The target is RNA polymerase subunit sigma-24 from Pseudomonadota, possibly a single domain of it: MDGESSDEALMLAYRDGDSRAFESLYTRHKAPLYRYLVRQCREPAVAEELFQDVWMNLIRARTRYEVQARFTTYLYRMAHNRLIDHYRRGRSGVPLSYDDDPDDPLMERIAGPDAMQPDVQTDRARDVQRLFALLAELPEAQREVFLLREEAGLTLEQIAEATGVPPETTKSRLRYAVAKLRQGMETGD

The starting design is a 67-residue minibinder with three helices: MSSPIKWMIKETRKIKAPLADKKILLGLIERIKRILKKGASSKKKKRIEKIFDEILEQIKEDLKKEQ

Predicted complex (target, then binder):
Amino acid sequence: MDGESSDEALMLAYRDGDSRAFESLYTRHKAPLYRYLVRQCREPAVAEELFQDVWMNLIRARTRYEVQARFTTYLYRMAHNRLIDHYRRGRSGVPLSYDDDPDDPLMERIAGPDAMQPDVQTDRARDVQRLFALLAELPEAQREVFLLREEAGLTLEQIAEATGVPPETTKSRLRYAVAKLRQGMETGD
Amino acid sequence: MSSPIKWMIKETRKIKAPLADKKILLGLIERIKRILKKGASSKKKKRIEKIFDEILEQIKEDLKKEQ
């Protein structure tokens, strides 16, 4: 029909033996997925590990793949699950829920204002660094929803499905994230 | 014919090199600007626009110098 295959069509083609379909899916989605994981992980090596694990899981699931959700929902559900599994198993009790109760994260794995180093250059460079520091200071669940919306392009419904929370929780988390970023970026605190 | 895993590892090395790519950073900052303006008062929208337009202009200038 058209010349451009959907993600779901590529995944079905990959399931049916077309390895070039996997390369197309990877090329299409690698950058936003990688940036999402880098911003969610404290250590770059962890982001690289989880990034590869997501694609490994897709390769392993190849023959059992059935279209049940949009491919991006499926992809980011795997990323979400890998993040939870890594941090729950890894360093210490990772929060088991992405609720809003603690405004500050209880775990010290979220990059905070300490990431704003003395090597800040100009006022304009400081504004960019300030934006990303504010993102890192967001509670994990709020940062997740924000990044899934803005980096990965998921709708609120897709984010709810990928993260396993009610849509109203997703909407609330996004509202909080936007308010915190907006407040932090305004001059004259 | 290389395995998908080997191909993927090779391609992942390429993505790390452009992590700080200013073209990609422009796109993210434009999206953040848009969502922060949505639902804001007229006064806040103007303030947000000014801050982000300065950020975006600086990144665009830096891109031109790298050319």
């Amino acid at each position: 029909m058209d010349g451009e295959s959907s993600d779901e069509a590529l995944m079905l083609a990959y399931r049916d033996g077309d390895s070039r379909a996997f390369e197309s899916l990877y090329t299409r989605h690698k950058a936003p997925l990688y940036r999402y994981l880098v911003r969610q992980c404290r250590e770059p090596a962890v982001a690289e590990e989880l990034f590869q694990d997501v694609w490994m899981n897709l390769i392993r699931a190849r023959t059992r793949y059935e279209v049940q959700a949009r491919f991006t929902t499926y992809l980011y559900r795997m990323a979400h699950n890998r993040l939870i599994d890594h941090y729950r198993r890894g360093r210490s009790g990772v929060p088991l829920s992405y609720d809003d109760d603690p405004d500050d994260p209880l775990m010290e794995r979220i990059a905070g204002p300490d990431a704003m180093q003395p090597d800040v250059q100009t006022d304009r460079a400081r504004d960019v660094q300030r934006l990303f520091a504010l993102l890192a200071e967001l509670p994990e669940a709020q940062r997740e929803v924000f990044l899934l919306r803005e980096e990965a392009g998921l709708t609120l419904e897709q984010i709810a499905e990928a993260t396993g929370v009610p849509p109203e929780t997703t909407k609330s988390r996004l509202r909080y994230a936007v308010a915190k970023l907006r407040q932090g970026m305004e001059t004259g605190d | 014919m290389s395995s998908p895993i080997k191909w993927m590892i090779k391609e992942t090395r390429k993505i790390k090199a452009p992590l700080a790519d200013k073209k990609i950073l422009l796109g993210l900052i434009e999206r953040i600007k848009r969502i922060l303006k949505k639902g804001a008062s007229s006064k806040k929208k103007k303030r947000i626009e000014k801050i982000f337009d300065e950020i975006l202009e600086q990144i665009k200038e830096d891109l031109k110098k790298e050319q």

The site lies on helices of the target and combines nonpolar residues, such as Y26, F51, F132 and F146, with charged ones, such as K30, E150, R182 and E186. All structures and outcomes described here are computed predictions, and none has been tested by experiment. Each design is built from and compared with the template, the best design so far. The first template is the starting design, which has no reliable placement on the target.

## Design 1: L25A+I29F+I51T

In the L25A+I29F+I51T variant, predicted recognition of the target is poorer. Helix 2 loses bulk at position 25 and gains a ring at 29, while helix 3 becomes more polar at 51. Neither this design nor the template docks reliably, so contacts cannot explain the decline.

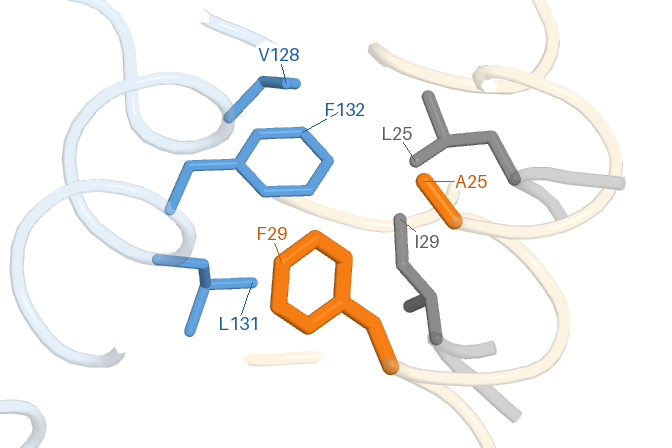
I29F and L25A are shown near target V128, L131 and F132, with old side chains in gray, new ones in orange and target residues in blue. The close-ups each come from a single predicted structure, whose polar contacts are dashed; the text follows the consensus of the predictions, so the two can differ.

## Design 2: R47E

When R47E is introduced into the template, modelled binding is weakened. The change turns a positive charge on helix 3 negative, but without a dependable pose the loss cannot be traced to a partner on the target.

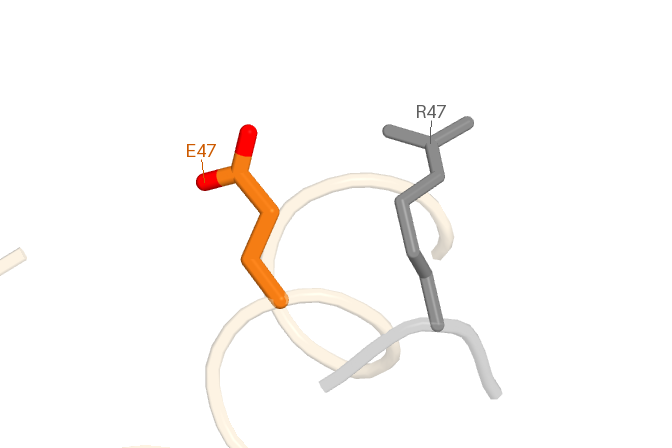
R47E is shown with the old binder laid onto the new pose and no target residue close enough to draw.

## Design 3: I35Y+I55R

With I35Y+I55R, the binder is expected to bind less strongly. Isoleucines on helices 2 and 3 give way to an aromatic and a charged side chain. The binding mode remains uncertain, as does the cause.

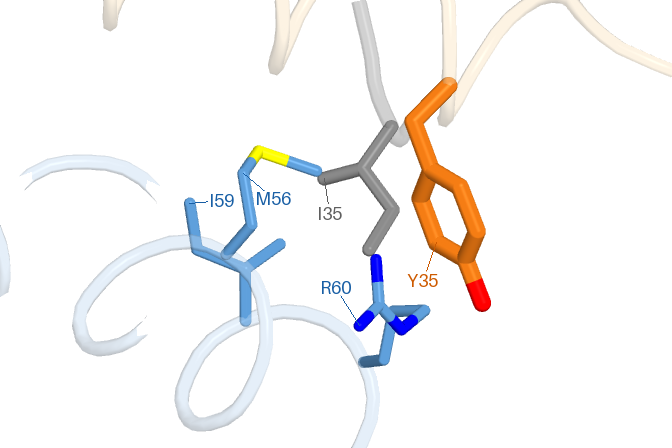
I35Y is shown near target M56, I59 and R60, with the old binder laid onto the new pose.

## Design 4: E11H+L19V+R31Q

E11H+L19V+R31Q produces looser predicted binding than the template. The changes remove charges from helices 1 and 2 and shorten a loop side chain. No trustworthy contacts are available to separate their effects.

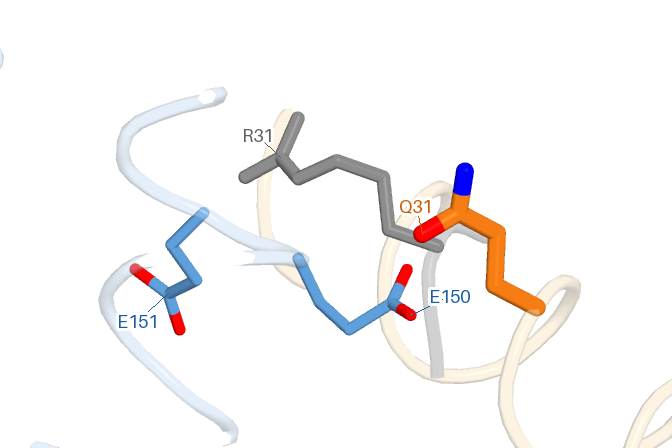
R31Q is shown beside target E150 and E151.

## Design 5: P4V+I51T

In the P4V+I51T variant, computed recognition is poorer, and the placement is still unresolved. Valine replaces the proline near the start of helix 1, and helix 3 again receives a polar threonine. Both designs containing I51T fare worse, but neither isolates it.

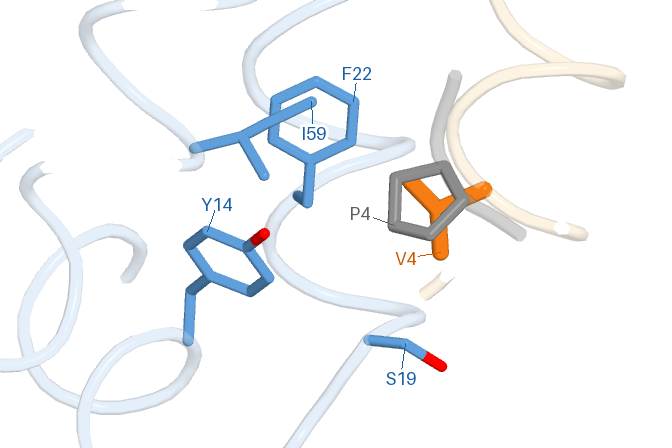
P4V is shown with target Y14, S19, F22 and I59.

## Design 6: P4D+A40G+I48Y

Introducing P4D+A40G+I48Y weakens predicted binding. The design adds an acid to helix 1, a flexible glycine to a loop and a large ring to helix 3. It has no well-defined interface from which to read a reason.

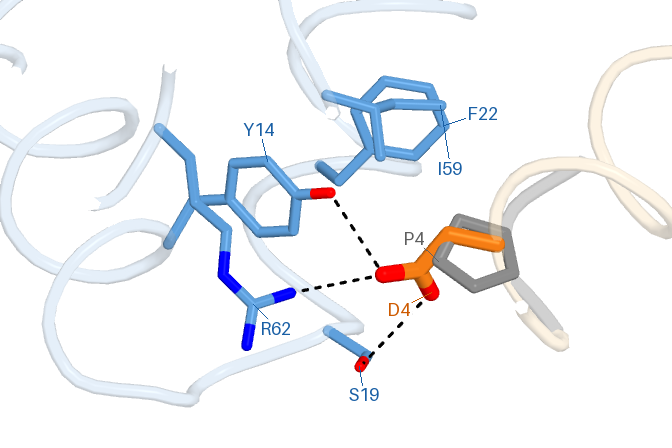
P4D is shown with target Y14, S19, F22, I59 and R62.

## Design 7: A40K+R47N+I55M

Changed by A40K+R47N+I55M, the binder is expected to hold the target less strongly. A loop gains a positive charge, while helix 3 loses one and takes a flexible methionine. Docking is again too uncertain to explain the result, and the starting design remains the template.

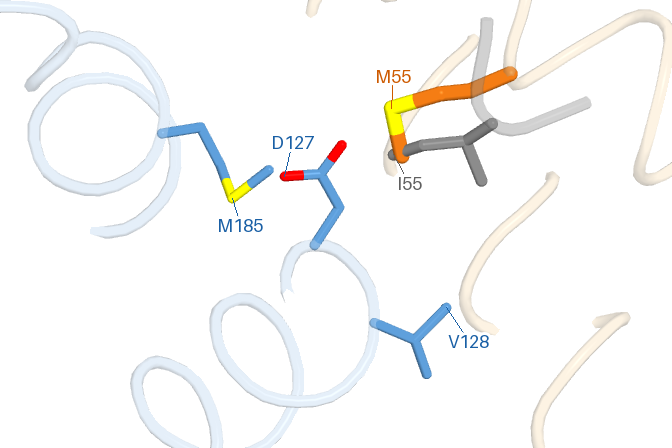
I55M is shown near target D127, V128 and M185.

## Design 8: I9Y+K44R

I9Y+K44R produces tighter predicted binding than the template, and the binder now takes a defined position. Y9 on helix 1 rests against target Q52. R44 on helix 3 lies along target R182 and E186, forming a salt bridge with the latter that may offset the like charge of R182. Either change could be responsible, and both are carried forward.

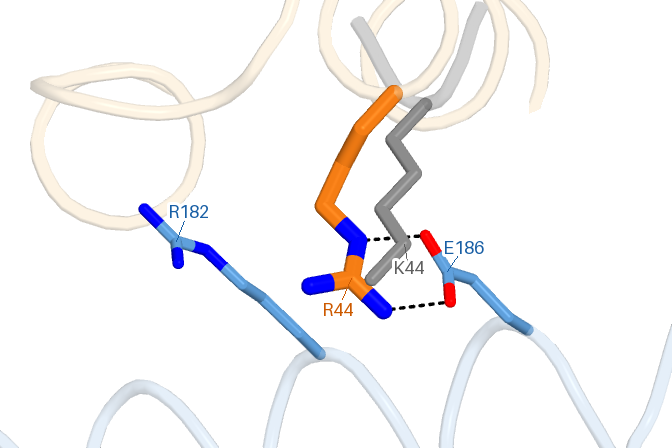
K44R is shown beside target R182 and E186.

## Design 9: K37L+A40G+I59K

In the K37L+A40G+I59K variant, predicted recognition is far poorer, and the defined pose disappears. In the template, binder K37 and A40 only graze target R182, whereas binder I59 on helix 3 sits against target V128. Putting a charge into that nonpolar contact is a plausible cause, although the other changes may contribute. None is kept.

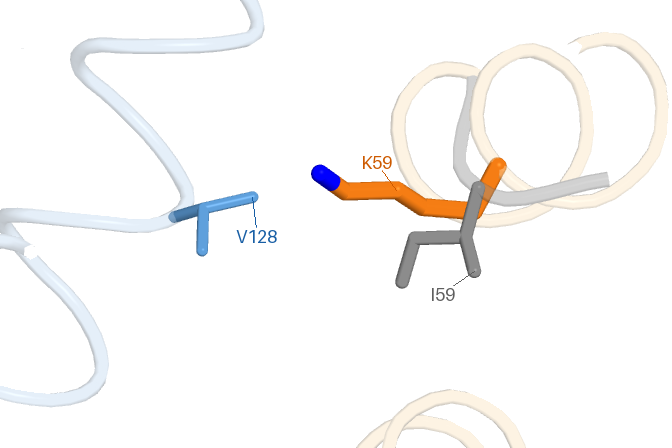
Binder I59K is shown beside target V128.

## Design 10: I35R

When I35R is introduced into the template, modelled binding is improved. The isoleucine on helix 2 touches target F146, E150, L174 and V178. Arginine gives up F146 and L174 but keeps the other contacts and adds a salt bridge to E150, despite the nearby positive charge of target R149. Its long stem apparently preserves enough packing while its tip pairs with the acid. Elsewhere, binder M8 gains contact with target F22. I35R joins the template.

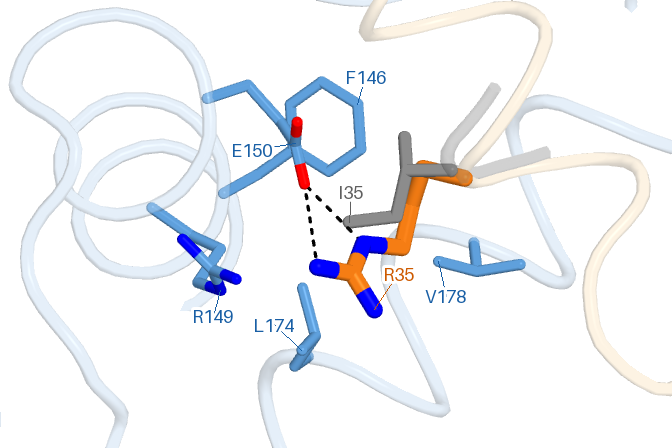
I35R is shown among target F146, R149, E150, L174 and V178.

## Design 11: L28F+I48L

With L28F+I48L, the binder is expected to bind more strongly. On helix 2, L28 reaches target F132, E150 and E151, and F28 extends this to target R39, L135 and L147. On helix 3, I48 only brushes target R182 and E186, while L48 settles against E186. Binder L19 loses contact with target V38. The larger ring probably fills its partly nonpolar pocket better, though neither change is tested alone. Both are retained.

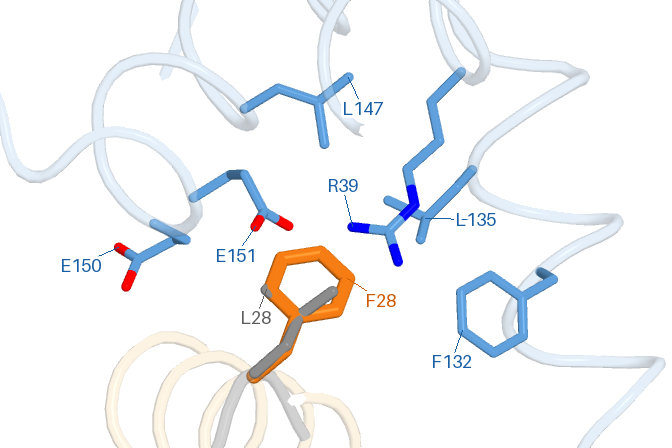
L28F is shown among target R39, F132, L135, L147, E150 and E151.

## Design 12: R35A

R35A in the binder produces much looser predicted binding, with no reliable pose. Alanine removes both the charge that pairs with target E150 and the stem that lies against target E150 and V178. Since uncharged isoleucine supports a pose in an earlier template, lost bulk probably matters alongside the lost salt bridge. The template keeps R35.

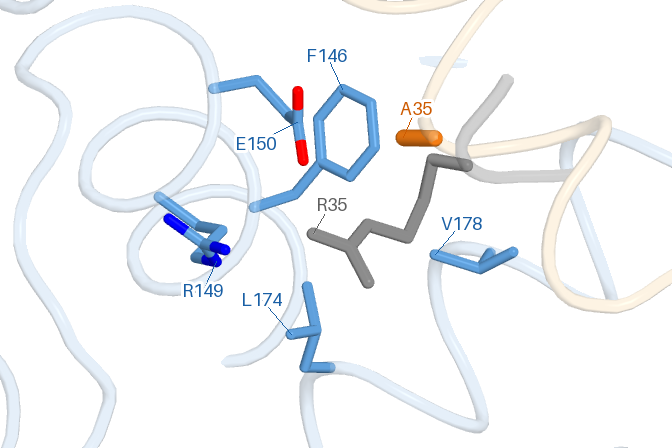
Binder R35A is shown with target F146, R149, E150, L174 and V178.

## Design 13: S3I+K10Y

In the S3I+K10Y variant, computed recognition is about the same. Neither helix 1 position makes lasting contact before or after, which may explain the tolerance. Elsewhere, binder I5 and M8 lose target I59 and M56, respectively, and binder R47 loses its salt bridge to target E186, without evident cost. The template is unchanged.

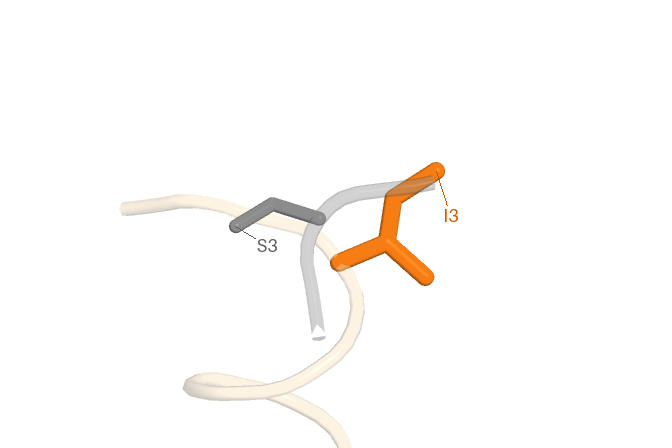
S3I is shown with no target residue near enough to draw.

## Design 14: W7Y

Introducing W7Y leaves predicted binding essentially unchanged. W7 on helix 1 lies against target F22, E23 and Y26. The smaller tyrosine loses F22 but hydrogen-bonds to target T27, apparently an even trade. Binder P4 also gains target Y14, while binder Q58 loses target R124. This design does not replace the template.

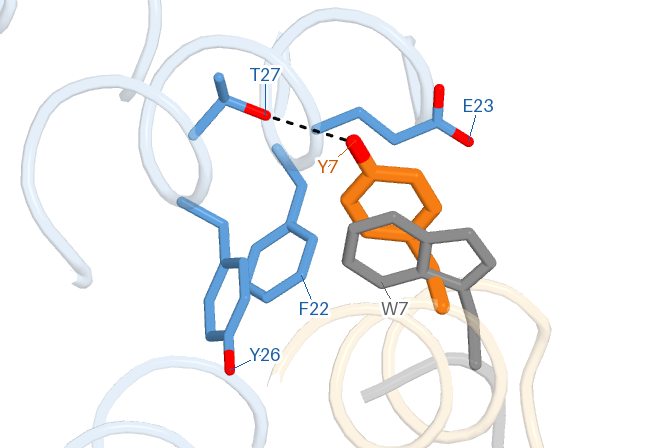
W7Y is shown with target F22, E23, Y26 and T27.

## Design 15: W7Y+I24A+K38S

Changed by W7Y+I24A+K38S, the binder is expected to bind more strongly. Y7 again exchanges packing on target F22 for a hydrogen bond to target T27. A24 on helix 2 touches target R35, as the isoleucine does, and loop residue S38 preserves a backbone hydrogen bond with target R182. Binder P4 gains target Y14, binder M8 gains a backbone hydrogen bond with target Y26, and binder I5 loses target I59.

Because W7Y alone is neutral, the gain likely depends on I24A, K38S or the combination. Their unchanged partners offer no clear explanation, although removing a lysine near target R182 could ease repulsion. All three changes enter the template.

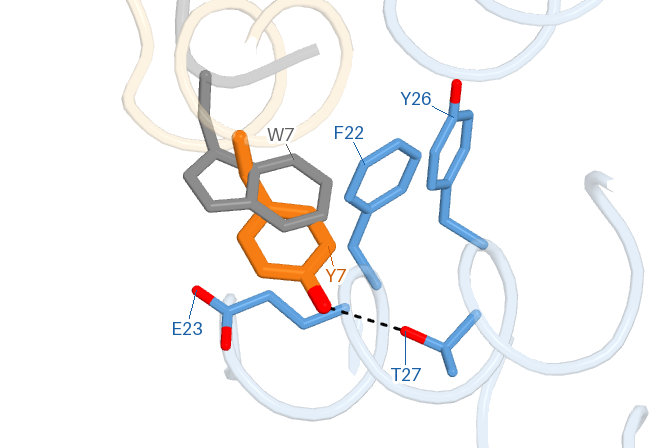
W7Y is shown in this design beside target F22, E23, Y26 and T27.

## Design 16: P18I+L19Y

P18I+L19Y produces predicted binding about equal to the template's. In the loop after helix 1, position 18 moves from target R35 and V38 to K30, A31 and Y34, while position 19 moves from target F132 to V38 and L106. Helix 1 gains some packing, but binder M8 loses its hydrogen bond with target Y26, and binder I15 loses target K30. Gains and losses seem to cancel, and neither change is kept.

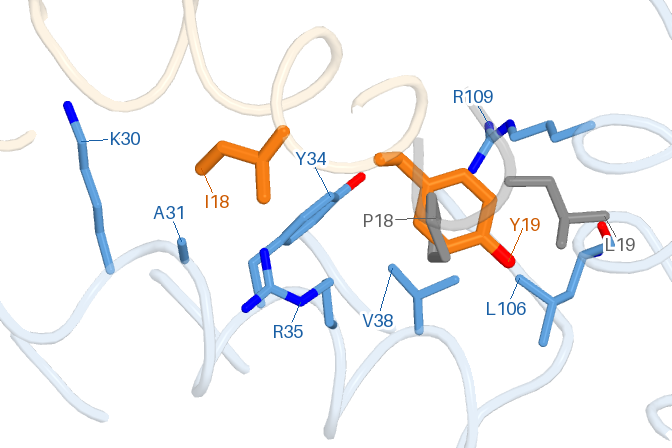
P18I and L19Y are shown near target K30, A31, Y34, R35, V38, L106 and R109, with the old binder laid onto the new pose.

## Design 17: K16I+F28Y+A40E

In the K16I+F28Y+A40E variant, predicted recognition is far poorer. Both loop positions, previously in marginal contact, engage more fully: I16 meets target Y34 and E48, and E40 forms a salt bridge with target R182. Helix 3 also gains packing. Y28, however, keeps target R39, F132 and E151 while losing L135, L147 and E150, suggesting that a hydroxyl suits the leucine-lined pocket poorly.

Target R182 also loses its packing with binder L36 and its hydrogen bond with binder S38, and binder R31 approaches the like-charged target R35. The decline cannot be assigned to one change, and the template stands.

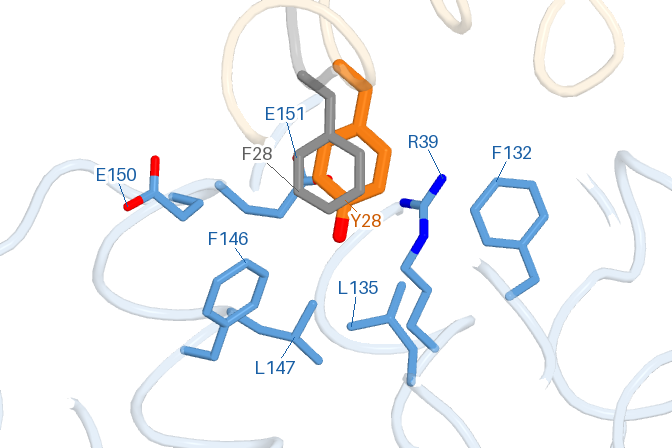
F28Y is shown among target R39, F132, L135, F146, L147, E150 and E151.

## Design 18: I15L+L36E

When I15L+L36E is introduced, modelled binding is greatly weakened and the binder no longer docks reliably. In the template, loop residue I15 contacts target K30, Y34 and F51. L36 on helix 2 nestles against target F146, L181 and R182, with a backbone hydrogen bond to R182. An acid in that largely nonpolar setting seems more disruptive than the conservative I15L, but the two are not separated. Neither is kept.

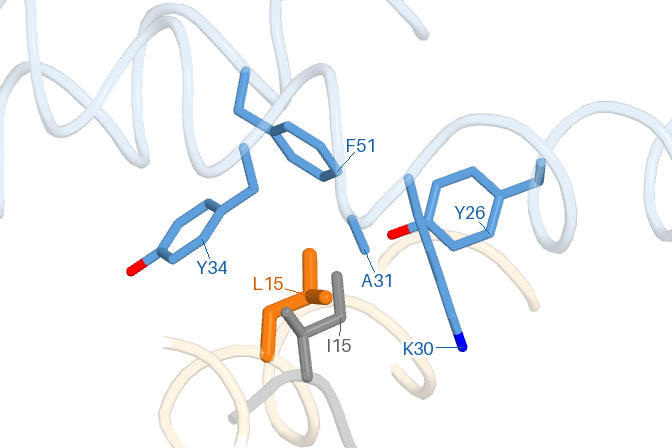
I15L is shown with target Y26, K30, A31, Y34 and F51.

## The final design and the target's preferences

The best overall is design 15, which carries W7Y+I9Y+I24A+L28F+I35R+K38S+K44R+I48L relative to the start: MSSPIKYMYKETRKIKAPLADKKALLGFIERIKRRLKSGASSKRKKRLEKIFDEILEQIKEDLKKEQ

Its predicted binding is far better than that of the starting design, and its interface is modelled with confidence.

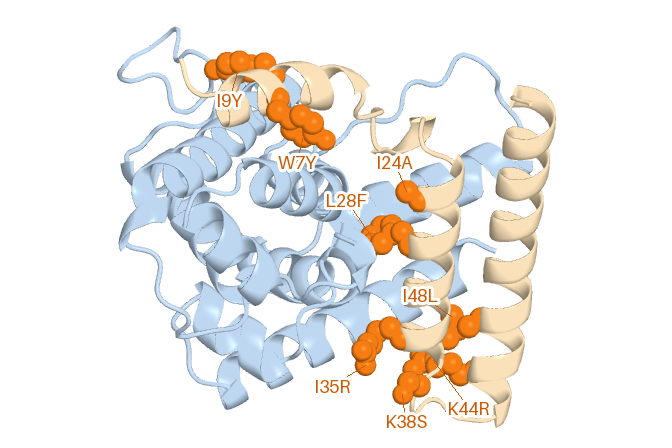
The whole final complex is shown with the target in pale blue, the binder in pale orange and side chains that differ from the start as orange spheres.

The predictions favor a binder whose helix 2 presents substantial nonpolar side chains. Phenylalanine at 28 reaches target F132, L135 and L147, leucine at 36 covers target F146 and L181, and binder L25, I29 and I32 complete this face. Position 35 has the clearest evidence from single changes: arginine, which both packs and pairs with target E150, is preferred to isoleucine and strongly preferred to alanine.

On helix 3, the favored design pairs arginines at 44 and 47 with target E186, while nonpolar I51 and F52 meet target M185 and binder I59 meets target V128. On helix 1, either tryptophan or tyrosine serves at 7 against target Y26, and binder E11 pairs with target K30. Binder Y9 arrives with the first defined pose but makes no steady contact in the final model. Small residues are accommodated at binder positions 24 and 38, and positions 3, 10, 18 and 19 tolerate the replacements tried.

The predictions argue against cutting binder position 35 back to alanine and, with less structural support, against an acid at 47. Designs with several changes also caution against a charge at 36 or 59 and a hydroxyl at 28. Added loop contacts, even a salt bridge, do not ensure better predicted binding when packing along helix 2 is lost.